The surface covered by the binder was mostly helical, with aromatic and aliphatic side chains lying among lysines and small polar residues, and was bordered by a loop near the start of the chain. It belonged to an RNA polymerase sigma-70 region 4 domain-containing protein from Nitrospirota, of which the sequence here may be a single domain. The binder was a helical miniprotein of 92 residues.

Target: MAEKWYDDLPDDAFLTETDKAYEKAVSTIRDGLNKGLDFDSACAAIEAKNEEMRRHIIDDMLKVLIAEEHFTKNVTLAELAEKLKVSADRLESAKAEMLEDVKNSSIKAFYKSLKPGNA

Starting binder: SLSAELEAAFQEALDDYLRGRISEEEALEALRRYLRVGGDDQLDSAMSYVLKKAFQALASGSDDAEEIIAAAQRFLPSLIEVLQEVERERAQ

A model of the two together, with the target as the first chain:
Amino acid sequence: MAEKWYDDLPDDAFLTETDKAYEKAVSTIRDGLNKGLDFDSACAAIEAKNEEMRRHIIDDMLKVLIAEEHFTKNVTLAELAEKLKVSADRLESAKAEMLEDVKNSSIKAFYKSLKPGNA
Amino acid sequence: SLSAELEAAFQEALDDYLRGRISEEEALEALRRYLRVGGDDQLDSAMSYVLKKAFQALASGSDDAEEIIAAAQRFLPSLIEVLQEVERERAQ
């Protein structure tokens, strides 16, 4: 059954080295959060090629968590901030970025925002 | 308040649209009425509700989730066009 979904993968299904590093970093953050680490501690374990890549991954992970908890489960941003040990202002900024991404982005970028937990 | 009533009306119209009960244009008209009440938070509220419904459909795994997500994705460009229309009206 797993092979059937693999056979249906789109033309860009194989990953670059950058895509593999991104997915590994997201998985690392998620594992840390599942262990009970705060957000910054979970992020401290990731490996990224440079500071810009590191910031991008961390920012995307906040957006994924907002999608999963705030939008999907109706957890308030204040409650999520307490769970992650991050400031509410940081989450409000990330949410505002998600909304701006939707306003300015292609359908492809919107698809990325719609896949909570895709790590 | 009128803003809260129009917000609820838009949310209900969006729900009906996402489930195929009304047309996209009917939902957009409810959006126009809501956005025209004024205030800085109506855009964030409208877009947040569309994203909420799309993410809830994705998480639910329901039989109609794919159709709901596709309808939400089609609605977003139209929502942005309505926002731009309303903003141009306010600038005049």

All structures and changes in binding described here were computed predictions, not measurements. Each mutant was made from the best design up to that point, called the template.

## Mutant 1: L83F

The replacement L83F, in helix 4 of the binder, made predicted binding stronger. The starting design could not be placed on the target with confidence, whereas the mutant could. Yet F83 made no consistent contact with the target, so its contacts did not explain the gain. The mutant became the template.

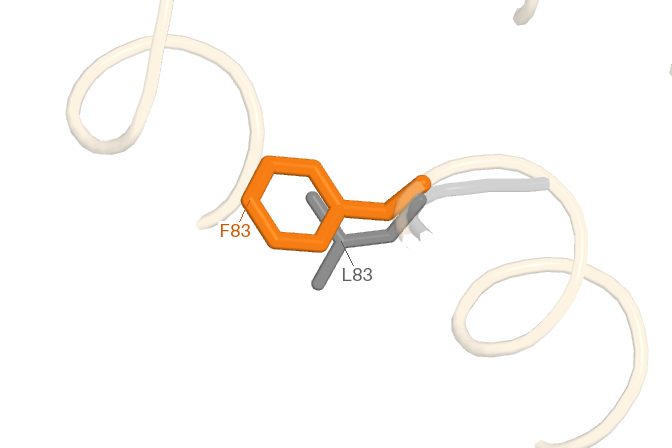
L83F, with the old side chain gray and the new orange, and the earlier binder laid onto the new pose; target residues, blue in close-ups, are too distant to appear. Dashes in these pictures mark polar contacts in a single prediction; a bond that most other predictions lack is treated as absent in the text.

## Mutant 2: L51F and E66Y

With L51F and E66Y, predicted binding was weaker. In helix 3, L51 had rested against target F71, V102 and I107. The phenylalanine kept F71 but otherwise met M98 and F110, and the binder sat differently. The larger ring may not have fitted the old arrangement, although an indirect effect of position 66, which engaged the target in neither form, could not be excluded. Neither replacement was kept.

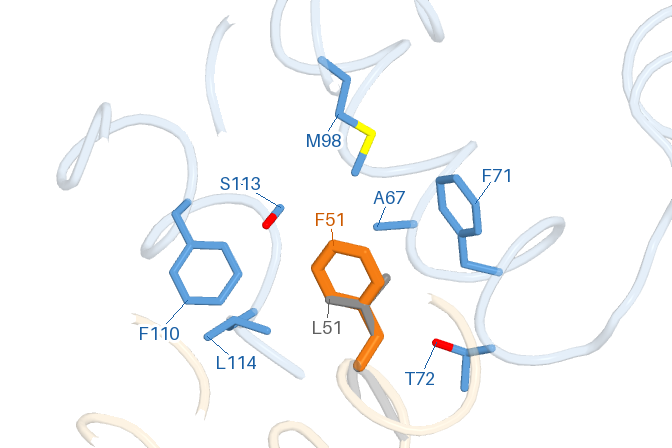
L51F near target F71, M98 and F110, with the earlier binder laid onto the new pose.

## Mutant 3: I22V and Q73R

Pairing I22V with Q73R weakened predicted binding. The binder's I22 lay in a loop without lasting target contact, while Q73, in helix 4, touched target I107 and K108. An arginine beside that lysine might have been repelled, but the mutant had no reliable placement in which to check this. The template stayed as it was.

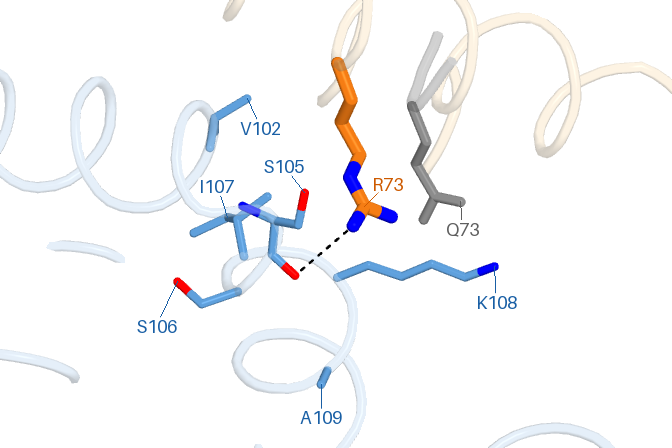
Q73R with target S106, I107 and K108.

## Mutant 4: L58R

Predicted binding became far stronger with L58R. The leucine, in helix 3, had leaned on target Y111. The arginine instead lay against L9, near the other end of the target chain, and formed a hydrogen bond to its backbone. Arginine combines a long nonpolar stem with a charged tip that donates hydrogen bonds, which probably suited a loop offering both a leucine and acidic neighbours. R58 was carried forward.

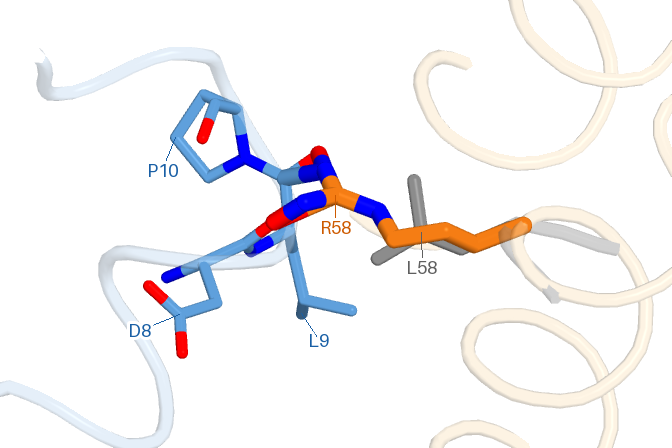
L58R beside target D8, L9 and P10, with the earlier binder superimposed on the new pose.

## Mutant 5: F55I and E81D

The combination of F55I and E81D gave far weaker predicted binding and was discarded. The binder's F55 had nestled among target W5, L9, A67 and F71, and its E81 had lain against target F110. Afterwards no dependable complex emerged. Isoleucine lacks the broad face of a ring and aspartate has less reach than glutamate, so either could have cost packing.

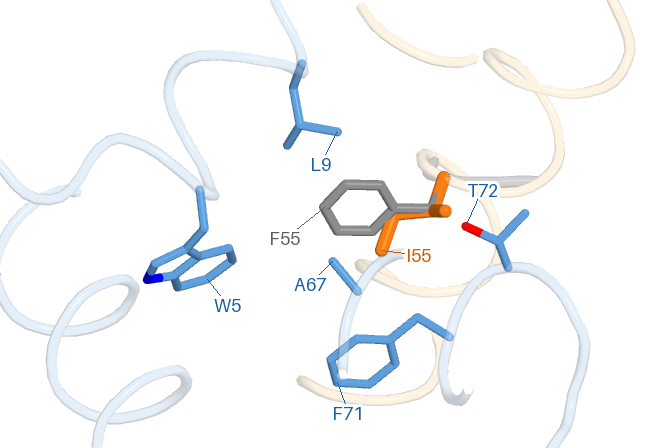
F55I among target W5, L9, A67 and F71, with the mutant laid onto the template's pose.

## Mutant 6: E5S

E5S left predicted binding about the same. Neither glutamate nor serine at this position in helix 1 held a contact with the target, consistent with a site of little importance to recognition. The binder shifted somewhat, and the template was retained.

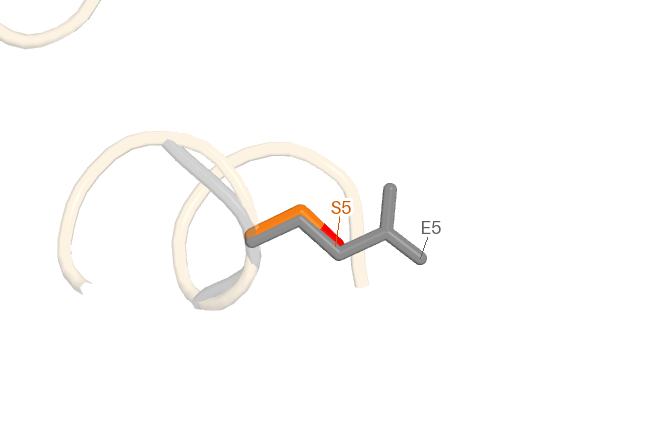
E5S, with the earlier binder laid onto the new pose and no target residue near enough to draw.

## Mutant 7: M47L and Q84L

Stronger predicted binding followed M47L and Q84L. In helix 3, M47 had touched target L99, V102 and K103, of which leucine kept only K103. In helix 4, Q84 had grazed target I107, and L84 had no regular partner.

The gains appeared elsewhere. Binder L43 met target K103, binder D44 formed a salt bridge with the same lysine, and binder P77 exchanged target S106 for A109. The benefit may have come from this resettling of neighbours, though it could not be assigned to either replacement. Both entered the template.

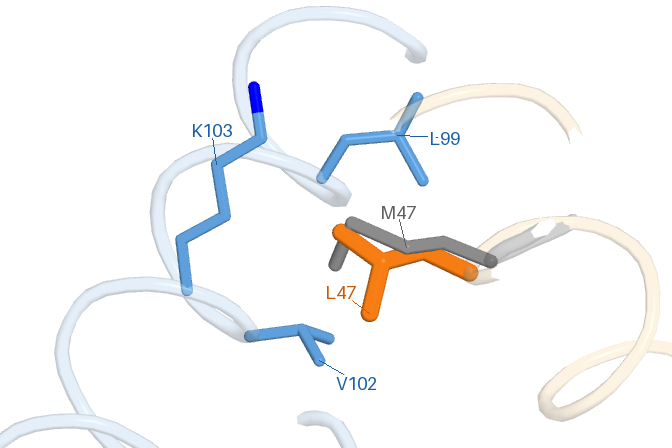
M47L with target L99, V102 and K103.

## Mutant 8: P77G

P77G made predicted binding weaker and was not kept. The proline ring, in helix 4, had fitted against target A109 and F110, whereas glycine only brushed S106. Removing the ring took away nonpolar surface and freed the backbone, and either effect could have loosened this part of the interface.

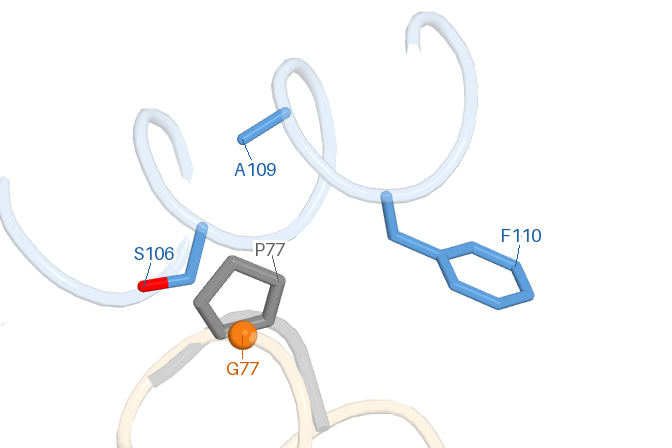
P77G with target S106, A109 and F110.

## Mutant 9: I80E

Predicted binding was far weaker after I80E. The isoleucine, in helix 4, had sat against target K103, S106 and I107, but glutamate scarcely reached K103. The binder shifted: its P77 and E81 lost their hold around target F110, while its L51 met F110 and its F55 and R58 met target L114. A charged group was apparently unwelcome in this packed site, despite the nearby lysine. The template kept I80.

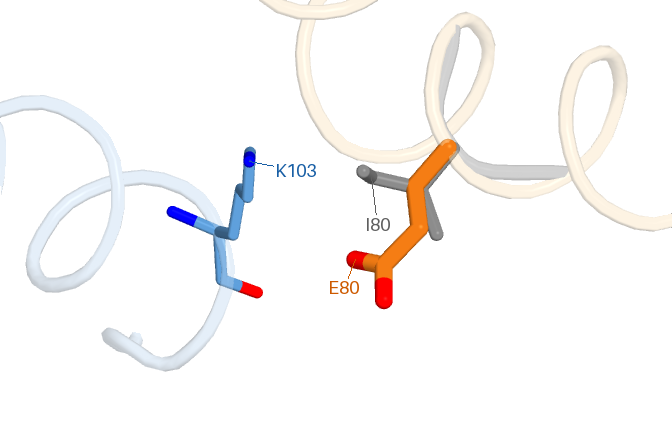
I80E beside target K103, with the earlier binder laid onto the new pose.

## Mutant 10: L43E and Q56L

Together, L43E and Q56L greatly weakened predicted binding, and both were dropped. In helix 3, L43 had contacted target K103 and Q56 had contacted target T72. The mutant's position was uncertain. One replacement put a charge where leucine had packed, and the other removed a polar amide beside a threonine, so either might have been responsible.

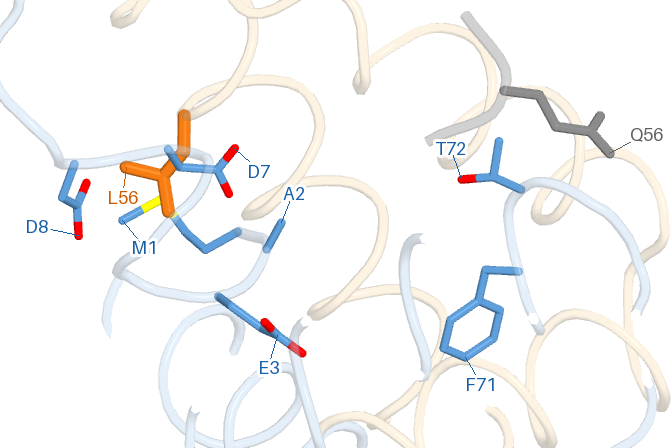
Q56L near target F71 and T72, with the mutant laid onto the template's pose.

## Mutant 11: D44L

The single replacement D44L led to much weaker predicted binding. The aspartate, in helix 3, had touched target L99 and paired with the charge of K103. With leucine, no convincing docking remained. Although a hydrophobic neighbour was available, the site seemed to prefer a small acidic residue, and D44 stayed.

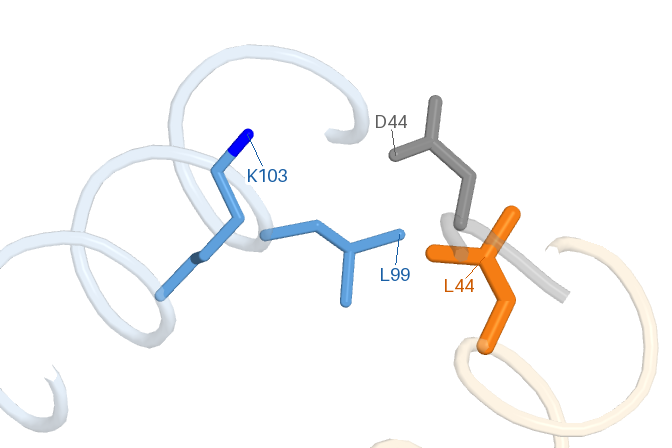
D44L with target L99 and K103.

## Mutant 12: F55L and P77H

A mutant carrying F55L and P77H was predicted to bind far more weakly and was set aside. L55 still reached target A67 and F71, as the phenylalanine had. H77 kept target A109 but traded F110 for S106, and the binder shifted. Losing the contact between proline and F110 may have mattered, though leucine may also have filled its site less completely than a ring.

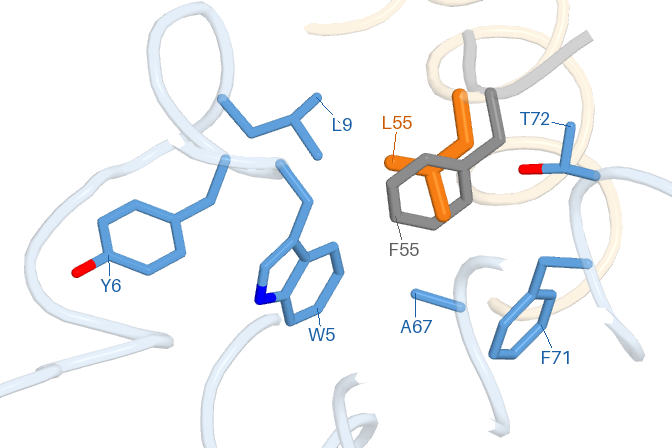
F55L among target W5, L9, A67 and F71.

## Mutant 13: Q73M

With Q73M, predicted binding was much weaker. In this template Q73 had no persistent target contact, while methionine met target L9 in a different binding arrangement. The new hydrophobic side chain may have encouraged a poorer orientation, but the contacts did not reveal what glutamine had contributed. The template was unchanged.

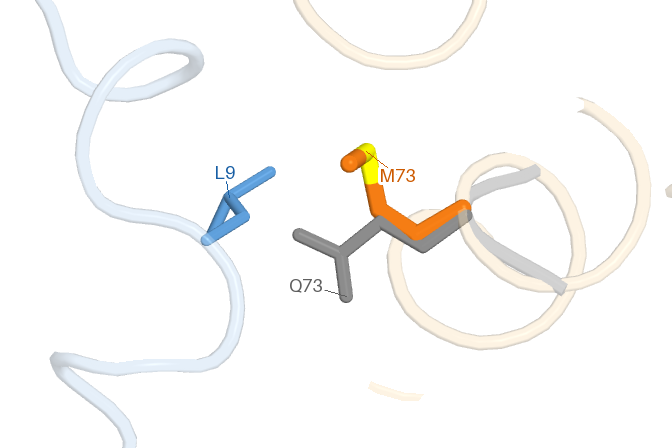
Q73M beside target L9, with the earlier binder superimposed on the new pose.

## Mutant 14: A4L and I80Y

Far weaker predicted binding resulted from A4L with I80Y. Binder position 4, in helix 1, had no stable contact before or after. At position 80, tyrosine retained target I107 but lost K103 and S106. A ring too bulky to lie close to the target helix was a plausible cause, although it was not tested alone. Neither replacement was adopted.

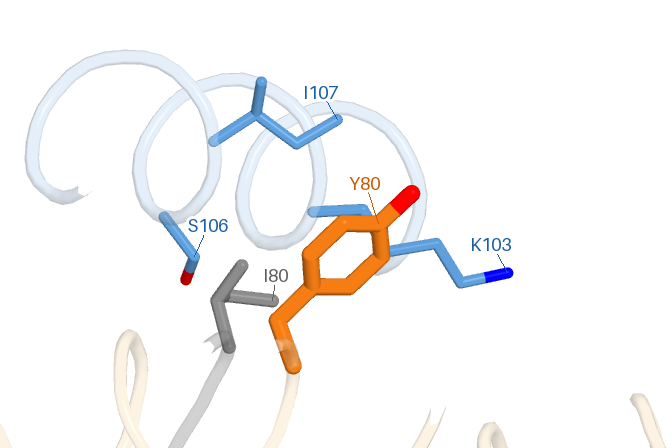
I80Y with target K103, S106 and I107.

## Mutant 15: F55V and I80L

F55V and I80L made predicted binding far weaker and were rejected. The binder's F55 had lain against target A67 and F71, and its I80 against K103, S106 and I107. The mutant found no well-defined placement. Both new residues were hydrophobic, which suggested that size or shape also mattered at one or both sites.

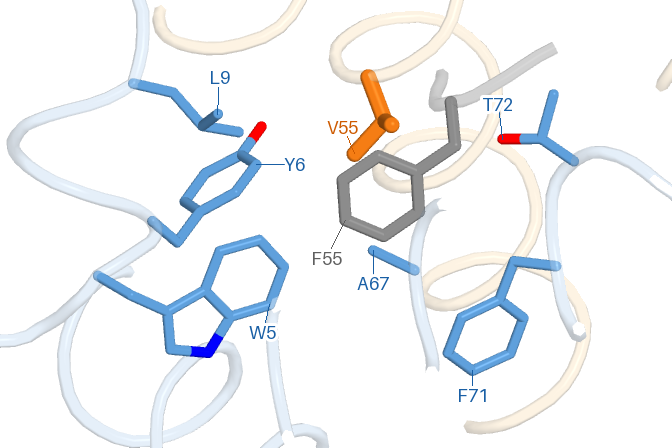
F55V among target W5, L9, A67 and F71.

## Mutant 16: L47W and Q73E

Predicted binding weakened sharply with L47W and Q73E. L47 had rested on target K103, Q73 had lacked a steady partner, and the mutant could not be positioned reliably. Tryptophan might have crowded the target helix, or glutamate might have been repelled by the target's acidic loop. The template was kept.

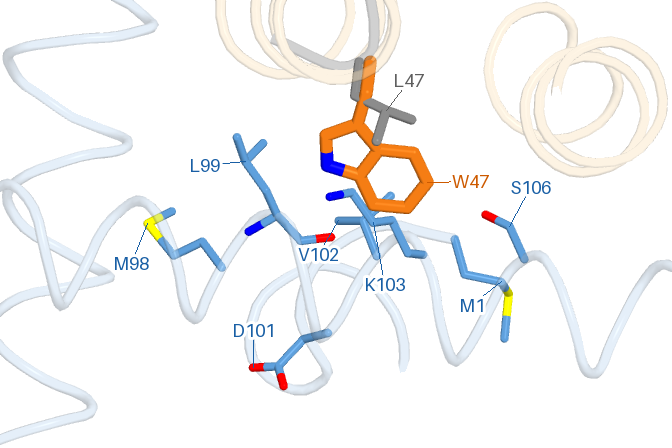
L47W near target L99, V102 and K103, with the mutant laid onto the template's pose.

## Mutant 17: A54L and I80A

A54L and I80A together made predicted binding stronger. In helix 3, A54 had made no lasting contact, but leucine reached target D8 and L9. In helix 4, alanine kept target S106 and I107 while giving up K103. As the binder shifted, its L51 gained target L9, its F55 gained W5, and its R58 formed a salt bridge with D8. The bridge from binder D44 to target K103 was lost.

More bulk on one helix and less on the other may have let the binder settle toward the target's loop. The replacements were not tested separately, and both passed into the template.

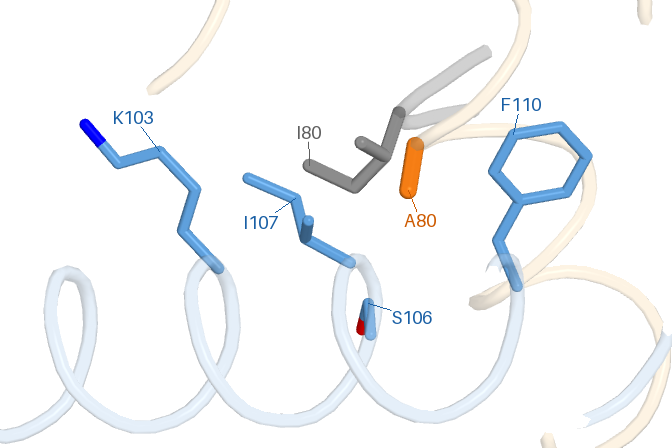
I80A with target K103, S106, I107 and F110.

## Mutant 18: E81M

Predicted binding was essentially unchanged by E81M. Both side chains lay against target F110, suggesting that this contact depended more on an extended side chain than on its charge. E81 remained in the template.

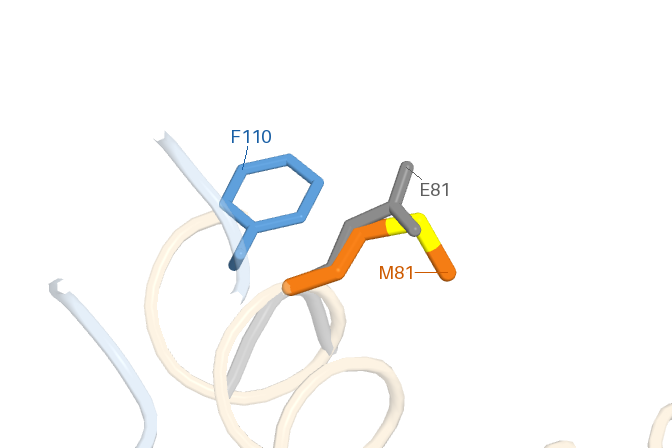
E81M beside target F110.

## Mutant 19: L54H and R58W

After L54H and R58W, predicted binding was far weaker. L54 had covered target D8 and L9, while R58 had touched target A2, hydrogen-bonded to the backbone of K4 and paired with D8. No trustworthy arrangement was found for the mutant. Histidine is more polar than leucine and tryptophan cannot form a salt bridge, so both may have loosened the hold on the loop. Neither was kept.

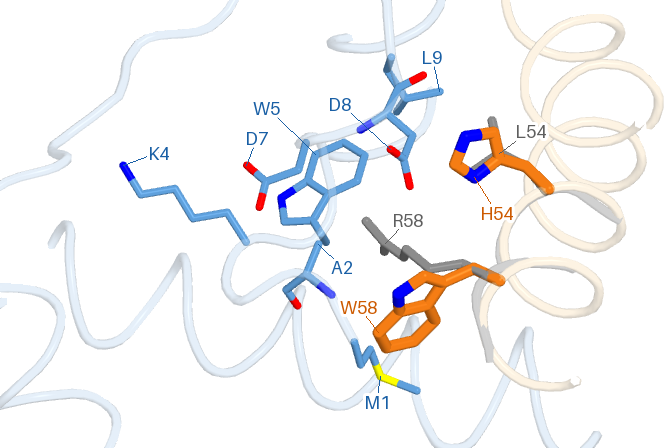
R58W and L54H near target A2, K4, D8 and L9, with the mutant laid onto the template's pose.

## The resulting design

The best design was mutant 17, which carried M47L, A54L, L58R, I80A, L83F and Q84L. Its predicted binding was far stronger than that of the starting binder, and its interface, formed by helices 3 and 4, was modelled with confidence.

Final binder: SLSAELEAAFQEALDDYLRGRISEEEALEALRRYLRVGGDDQLDSALSYVLKKLFQARASGSDDAEEIIAAAQRFLPSLAEVFLEVERERAQ

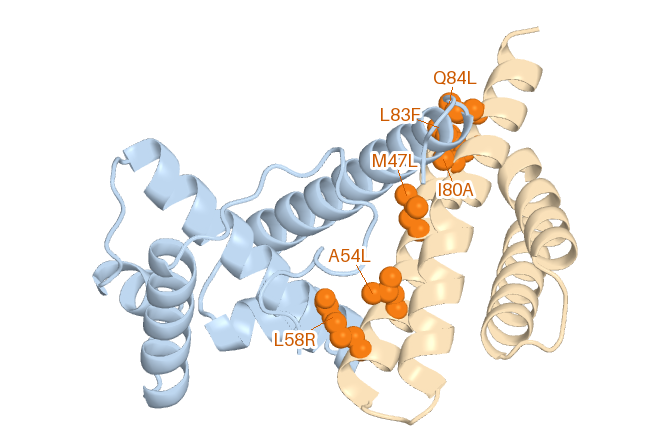
The whole final complex, with the target pale blue, the binder pale orange and the side chains that differ from the start as orange spheres.

## What the predictions favored

Against the target's N-terminal loop, the predictions favored arginine at binder position 58, able to bond with the backbone and pair with target D8, alongside leucine at 54. Binder L51 and F55 covered the hydrophobic patch around target L9 and F71, while binder K52, Q56 and Q73 supplied hydrogen bonds to target N74, T72 and D8, respectively. A ring appeared preferable at 55, though every aliphatic substitute came with a second replacement.

Along the target helix from L99 to Y111, the favored binder had leucines at 43 and 47, aspartate at 44, proline at 77 and a compact nonpolar residue at 80, namely alanine when paired with L54. Its F83 and L84, initially without steady partners, ended up against target K103 and the I107, F110 and Y111 cluster, respectively. Binder position 81 accepted glutamate or methionine.

Single replacements argued against leucine at binder position 44, methionine at 73, glycine at 77 and a negative charge at 80. Paired replacements argued, less certainly, against aromatic residues at 47, 51, 58 and 80. Overall, the predictions favored closely fitting nonpolar side chains with polar partners retained around them, rather than added hydrophobic bulk alone.